Q: A phenylalanine sits just ahead of a strand in the target, carbonic anhydrase from Aegilops tauschii, and a 74-residue minibinder is drawn up against it.

The target sequence is: MVFACADSRVCPSVTLGLEPGEAFTVRNIAAMVPCYCKNKHTGVGSAIEYAVCALKVEFIVVIGHSRCGGIKALLNLKDGADDTFHFVEDWVRIGYPARKKVKDECSEMPFEEQCGVLEKVRPFAPLATYHFVLCM

The starting binder is: GPGEIPLNIEIIVRDDNGNILIVKIYVTKDDILIEYYNGDGDLLKKEKIKNVKDLKKLIMRVVKSAKKELKKQQ

Modelled complex:
Amino acid sequence: MVFACADSRVCPSVTLGLEPGEAFTVRNIAAMVPCYCKNKHTGVGSAIEYAVCALKVEFIVVIGHSRCGGIKALLNLKDGADDTFHFVEDWVRIGYPARKKVKDECSEMPFEEQCGVLEKVRPFAPLATYHFVLCM
Amino acid sequence: GPGEIPLNIEIIVRDDNGNILIVKIYVTKDDILIEYYNGDGDLLKKEKIKNVKDLKKLIMRVVKSAKKELKKQQ
Repeated sequence: MVFACADSRVCPSVTLGLEPGEAFTVRNIAAMVPCYCKNKHTGVGSAIEYAVCALKVEFIVVIGHSRCGGIKALLNLKDGADDTFHFVEDWVRIGYPARKKVKDECSEMPFEEQCGVLEKVRPFAPLATYHFVLCM
Repeated sequence: GPGEIPLNIEIIVRDDNGNILIVKIYVTKDDILIEYYNGDGDLLKKEKIKNVKDLKKLIMRVVKSAKKELKKQQ
């Protein structure tokens, strides 16, 4: 199974040299993988469930990229602020645990360096949680 | 398409017992850094290699190494 950012600079089939039938692919903003939740982000939840439980994919690949606009949006979110982009902001909140870690540990770094760290740590725990729940 | 950008790739590998290993791959222009983590987030192994053109072949080799590392943890 492959997760990739919807950004046009990322093309998983070109990047990985994939032929038709080789990968089950999901594209979204910032290549986010939500935690297991029956009532939220069910489109991605159904894709994970089908890939893991029905197709029995051997492994999951998450492809992030540098200078990701969704990562910048996540880092810039204001707590309790008005939503300028309701759906995008709700979506990138999936990465809030990773954002908190970066802000706690890297607060003195320049903003672009904090984005770089966040790009590396964002897919930390949620996918493993899905894997345990669905396959166990 | 547009020019090349540095990539951050994460691979989640599971064994038959449900044990998980996470591989993080950082692709730059010159180098590829590879880090292997257990399910608890502990770093198990690091590699640094020259950049390669065939990322699919690299991913398949890394998955094989990850499965091998999972067997050692038993």

How do they meet?

A: Every structure here is a model, so every effect on binding is a prediction. The binder's first strand and the loop before it pair with the target's backbone at Ile60, Val62, Gly64 and Ser66, while the binder's helix covers that phenylalanine, Phe59. Swapped residues are always the binder's, and the partners they touch are the target's.

Q: The first round changes Pro6 to Arg and Glu10 to Gln. Loop residue Pro6 rests on Ser66, and strand residue Glu10 on Pro123. What happens?

A: The pair is predicted to be neutral. Gln10 keeps the backbone bond to Val62 and the Pro123 contact, suggesting that neither needs a charge. Arg6 only grazes His65 and Ser66.

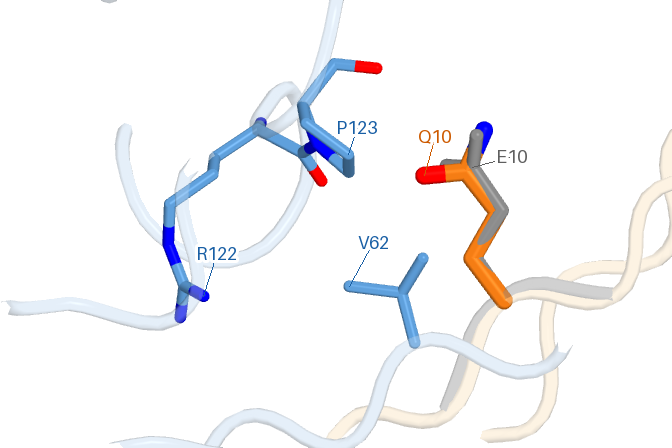
Glu10 to Gln beside Val62, Arg122 and Pro123, with the old side chain gray, the new one orange and target residues blue. The close-ups each come from a single predicted structure, whose polar contacts are dashed; a bond that most other predictions lack is treated as absent in the text.

Q: What about Ile5 to His with Leu55 to Arg? Ile5, in the loop, lies against Arg9 and His65; Leu55, in the helix, brushes Thr15 and Leu16.

A: Predicted affinity holds level. His5 finds no lasting partner and the loop releases Ser66, but Arg55 settles against Thr15 and Leu16. Gains along the helix may offset the looser loop.

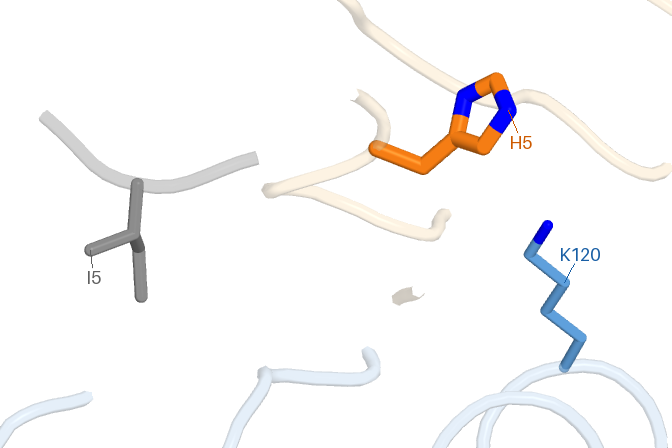
Ile5 to His near target Lys120, with the old binder laid onto the new pose.

Q: Suppose Pro6 goes to Ile and Glu10 to Pro, where both old residues make backbone bonds, to Ser66 and Val62 respectively?

A: That design is predicted to bind worse. Both bonds survive and Pro10 touches Val62, Pro123 and Phe124, but binder Lys24 loses its bond to the Lys120 backbone. Proline has no amide hydrogen and generally suits a paired strand poorly, which makes it the likelier culprit.

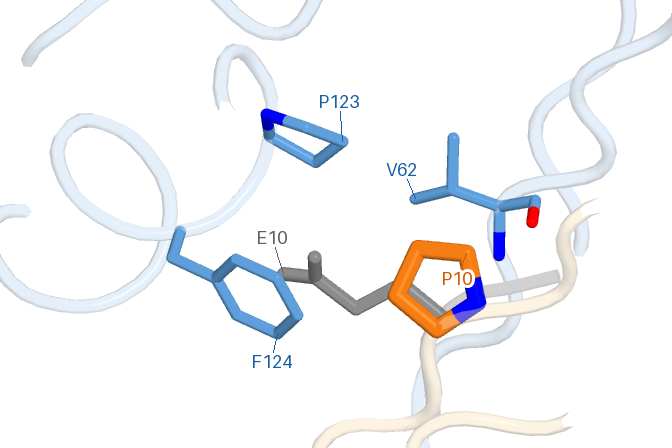
Glu10 to Pro with target Val62, Pro123 and Phe124.

Q: Take Asn8 to Pro, Ile49 to Val, Asp54 to Ser and Val63 to Leu. Strand residue Asn8 pairs with Gly64 and leans on Lys120, helix residue Val63 touches Phe59, and the others have no steady partner.

A: Predicted affinity falls. Pro8 retains Gly64 and Lys120 and adds Glu119, and Leu63 stays on Phe59, but the binder shifts and its loop leaves Ser66. A proline may again distort the strand, though no swap is tested alone.

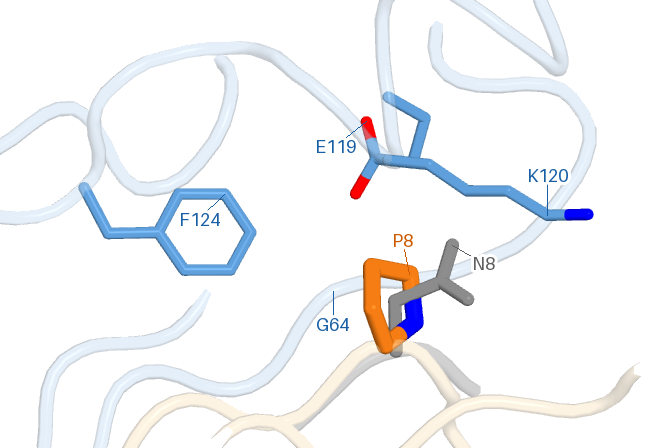
Asn8 to Pro among target Gly64, Glu119, Lys120 and Phe124.

Q: How do Glu10 to Tyr and Arg14 to Gln fare? Glu10 touches Pro123, and Arg14, further along the strand, lies against His131 and Cys135.

A: Predicted affinity is about the same. Tyr10 meets Val62 and Phe124 and hydrogen-bonds to Glu119, while Gln14 bonds to His131. Binder Ile20 loses His131, so the new contacts may simply replace old ones.

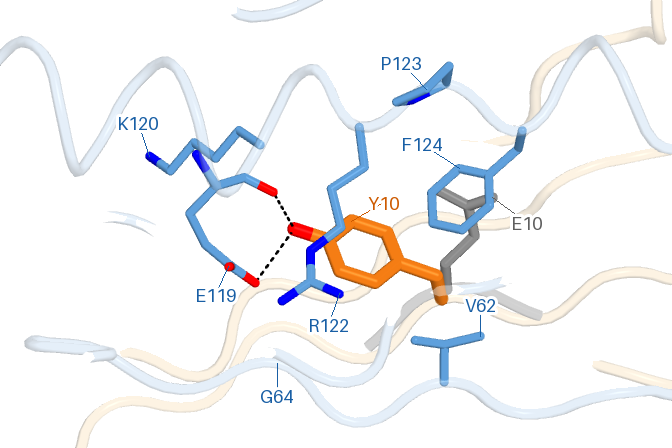
Glu10 to Tyr with nearby target residues, including Val62, Glu119 and Phe124.

Q: And Glu10 to Ser with Lys67 to Leu? Glu10 has its Pro123 contact, and Lys67, in the helix, forms a salt bridge with Glu58.

A: By the model, the design is about as likely to bind. Ser10 keeps only the backbone bond to Val62, and Leu67 has no steady partner. Both lost interactions seem dispensable, perhaps because water competes for exposed charges.

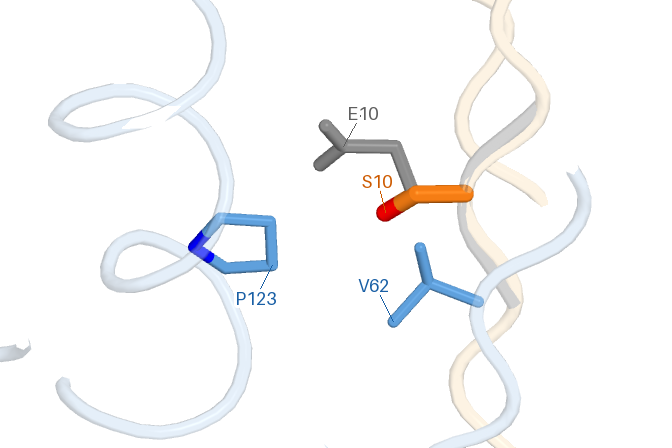
Glu10 to Ser beside target Val62 and Pro123.

Q: This round combines Ile5 to Pro, Asn8 to Tyr, Glu10 to Arg and Val63 to Leu. The old side chains touch, in order, Arg9 and His65, Lys120, Pro123, and Phe59.

A: The combination is predicted to be deleterious. Pro5 loses its partners, Tyr8 spreads over Gly64, His65, Glu119 and Lys120, and Arg10 approaches the like-charged Arg122. Leu63 keeps Phe59, but binder Met60 loses it and binder Ile59 leaves Val61. Crowding, repulsion or poorer helix packing could each contribute.

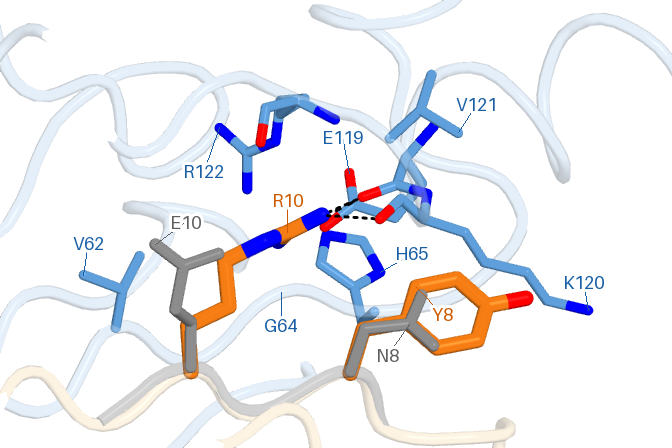
Glu10 to Arg and Asn8 to Tyr near target Val62, Gly64, His65, Glu119, Lys120 and Arg122.

Q: What of Pro6 to Met and Asn8 to Thr, which rest on Ser66 and Lys120?

A: Predicted affinity hardly moves. Both backbone bonds remain, and Thr8 adds a side-chain bond to the Gly64 backbone. Threonine is small, polar and comfortable in strands, so it plausibly stands in for asparagine.

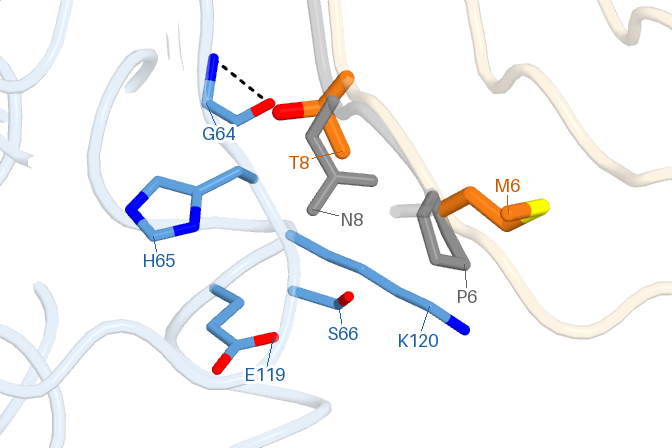
Asn8 to Thr and Pro6 to Met along target Gly64, His65 and Ser66, near Glu119 and Lys120.

Q: Consider Asn8 to Gln, Ile9 to Tyr, Gly18 to Val and Met60 to Tyr. Asn8 meets Gly64 and Lys120, Ile9 skims Val61 and Val62, Gly18 in the second strand has no partner, and Met60 in the helix covers Phe59.

A: This design is far less likely to bind, by the model. It has no reliable placement, so contacts cannot explain the result. Every swap adds bulk, which might disturb the interface or the binder's own fold.

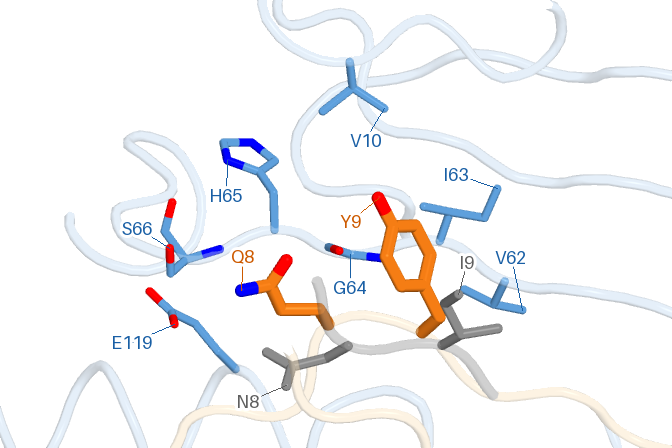
Asn8 to Gln and Ile9 to Tyr, laid onto the earlier design's pose beside target Val62 through Ser66.

Q: Next come Glu10 to Arg, Val13 to Ala, Ile20 to Leu and Lys67 to Gln. Glu10 touches Pro123, Val13 grazes Phe59, Ile20 in the second strand lies on His131, and Lys67 pairs with Glu58.

A: Together they are predicted to be neutral. Arg10 bonds to the backbone of Lys120 and Arg122 and touches Phe124, so arginine can evidently fit here. Ala13 meets Phe59 as binder Val63 leaves it, Leu20 only brushes Leu127, and the salt bridge again disappears at no apparent cost.

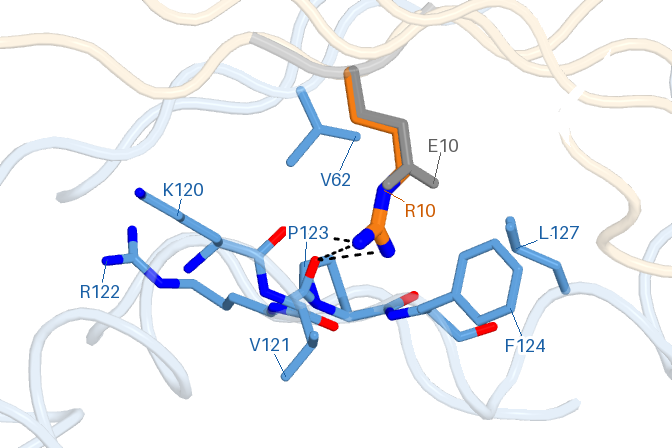
Glu10 to Arg with target residues including Val62, Lys120, Arg122 and Phe124.

Q: Does anything change with Glu10 to His and Val63 to Lys, replacing the side chains on Pro123 and Phe59?

A: Predicted affinity stays much the same. His10 lies against Arg122 and Pro123 and bonds to the Arg122 backbone. Lys63 keeps Phe59 and adds a salt bridge to Glu58, its long carbon chain probably doing valine's job.

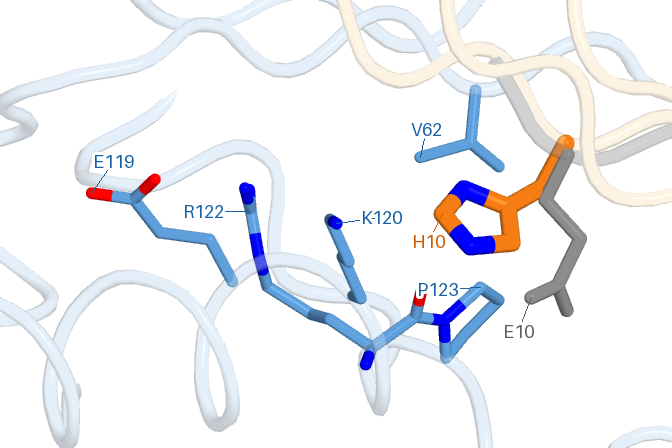
Glu10 to His near target Val62, Arg122 and Pro123.

Q: What follows from Pro2 to Ile, Ile20 to Ala, Lys24 to Ala and Leu55 to Gln? Pro2 in the loop touches Arg9, Ile20 touches His131, Lys24 in the second strand bonds to the Lys120 backbone, and Leu55 skims Thr15 and Leu16.

A: Predicted affinity is lower. Neither alanine reaches the target, Ile2 merely brushes Thr15, and Gln55 rests on it. Stripping the second strand of these contacts together may be too much, although binder Ile59 also trades Val61 for Leu16.

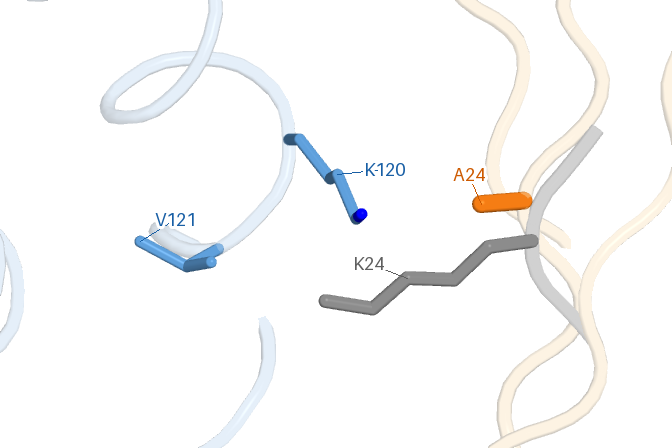
Lys24 to Ala opposite target Lys120 and Val121.

Q: How about Pro6 to Glu and Lys67 to Arg? Pro6 pairs with and rests on Ser66, and Lys67 bridges to Glu58.

A: The pair is predicted to bind better and becomes the best design so far. Glu6 keeps the backbone pairing and gains a further bond to Ser66, while binder Arg67 preserves the bridge. Binder Glu4 now bonds to target Arg67, and binder Ile9 meets target Ile63. A better-seated loop is a plausible reason, but the swaps share the credit.

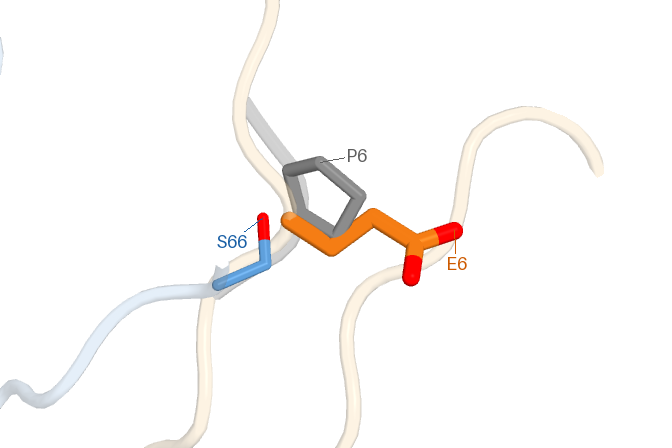
Pro6 to Glu beside target Ser66.

Q: On that design, the swaps are Glu4 to Asp, Ile5 to Leu, Val23 to Thr and Asp42 to Val. Glu4 bonds to target Arg67, Ile5 touches Arg9 and His65, and the others lack steady partners.

A: Predicted affinity rises, so all four carry forward into the best design so far. Leu5 keeps Arg9, Asp4 only grazes Ser66 and target Arg67, and Thr23 and Val42 stay clear of the target. Binder Asn8 regains Lys120 while binder Ile11 leaves Phe59. These contacts do little to explain the gain.

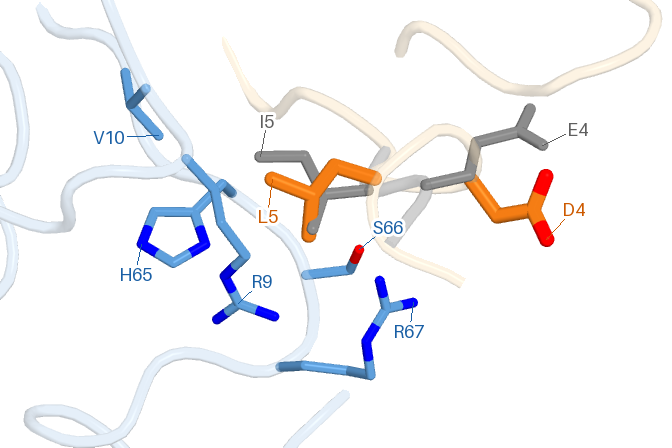
Ile5 to Leu and Glu4 to Asp near target Arg9, Val10, His65, Ser66 and Arg67.

Q: Now Leu5 goes to Phe and Ile20 to Val. Leu5 lies on Arg9, and Ile20 at this point on Tyr130.

A: The result is predicted to bind far worse. Phe5 leaves Arg9 and just brushes Ser66, and Val20 loses Tyr130. The ring may fit poorly and valine may be too short, loosening both ends of the interface at once.

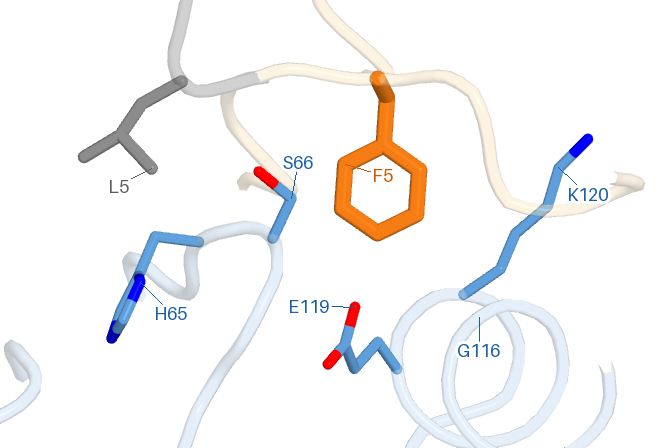
Leu5 to Phe near target His65, Ser66, Glu119 and Lys120, with the old binder laid onto the new pose.

Q: What about Leu5 to Ala with Glu10 to Asp, where Leu5 has Arg9 and Glu10 only its backbone bond to Val62?

A: Predicted affinity falls. Asp10 keeps that bond, but Ala5 loses Arg9, merely skimming Ser66 and Lys120. The missing packing may matter, as may aspartate's poor fit for strands.

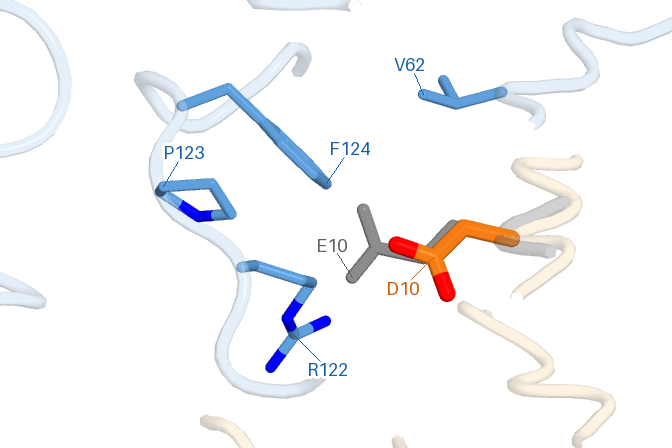
Glu10 to Asp near target Val62, Arg122, Pro123 and Phe124.

Q: Try Leu5 to Met, Glu6 to Ser, Leu7 to Thr and Asn8 to Tyr. Leu5 touches Arg9, Glu6 bonds to Ser66, Leu7 grazes Thr15 and Ile63 through His65, and Asn8 meets Gly64 and Lys120.

A: These are predicted to be deleterious. Met5 touches Arg9 and His65, Ser6 keeps the Ser66 bonds, Thr7 remains marginal, and Tyr8 spreads from Gly64 and Ser66 to Glu119 and Lys120. Lost contacts offer no explanation, but Tyr8 appears in an earlier unfavorable round too, hinting that it crowds the site.

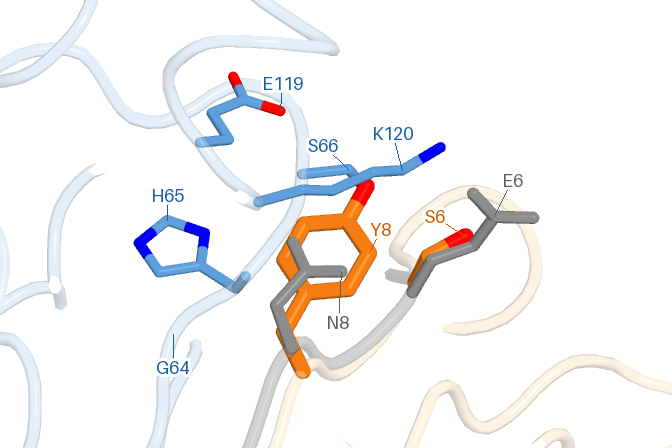
Asn8 to Tyr and Glu6 to Ser beside target Gly64, His65, Ser66, Glu119 and Lys120.

Q: And Glu10 to Met, Arg14 to Gln, Asn38 to Val and Ile59 to Asn? Glu10 pairs with Val62, Arg14 touches Leu134, Asn38 in the third strand has no partner, and helix residue Ile59 sits against Leu16 and Val61.

A: By the model, this design is less likely to bind. Met10 gains Phe124, Gln14 moves to Ala128 and Val38 stays clear, while Asn59 loses Val61 and only brushes Leu16. A polar amide facing that greasy patch is the likeliest cause, though it is not isolated.

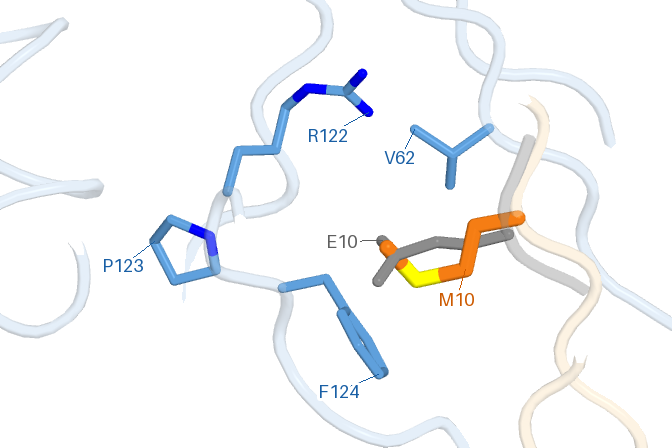
Glu10 to Met with target Val62, Arg122, Pro123 and Phe124.

Q: Which design comes out best overall?

A: The one carrying Glu4 to Asp, Ile5 to Leu, Pro6 to Glu, Val23 to Thr, Asp42 to Val and Lys67 to Arg. It is predicted to bind far better than the start, with a confidently modelled interface.

Its sequence is: GPGDLELNIEIIVRDDNGNILITKIYVTKDDILIEYYNGDGVLLKKEKIKNVKDLKKLIMRVVKSARKELKKQQ

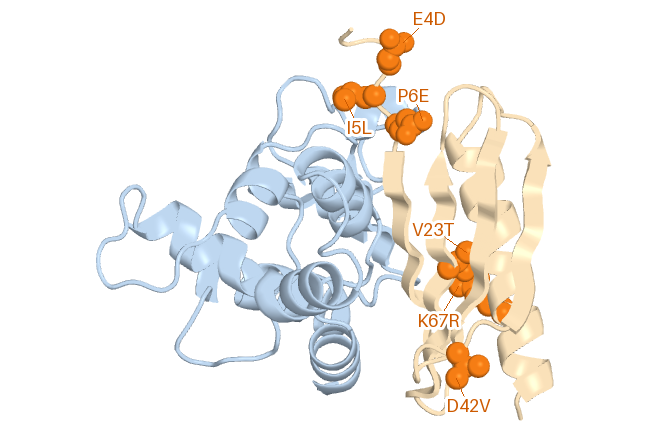
The final complex, with the target pale blue, the binder pale orange and side chains that differ from the start as orange spheres.

Q: What does this target want from a binder?

A: The predictions favor backbone pairing from binder positions 6, 8, 10 and 12 to target Ser66, Gly64, Val62 and Ile60. Position 8 seems to need a small polar side chain, while position 10 accepts many kinds. On the helix, they favor hydrophobic Ile59 against target Leu16 and Val61, with Met60 and Val63 over target Phe59. Binder Lys56 and Arg67 pair with target Glu22 and Glu58, though the Glu58 bridge looks optional.

At the edges, the favored design has Leu5 on target Arg9, Glu6 at target Ser66 and Ile20 on target Tyr130. The predictions argue against proline in the pairing strand, bulk at position 8, a polar residue at 59, and shrinking position 20 or, in the improved design, replacing Leu5. Since the swaps always come in groups, each preference remains an inference.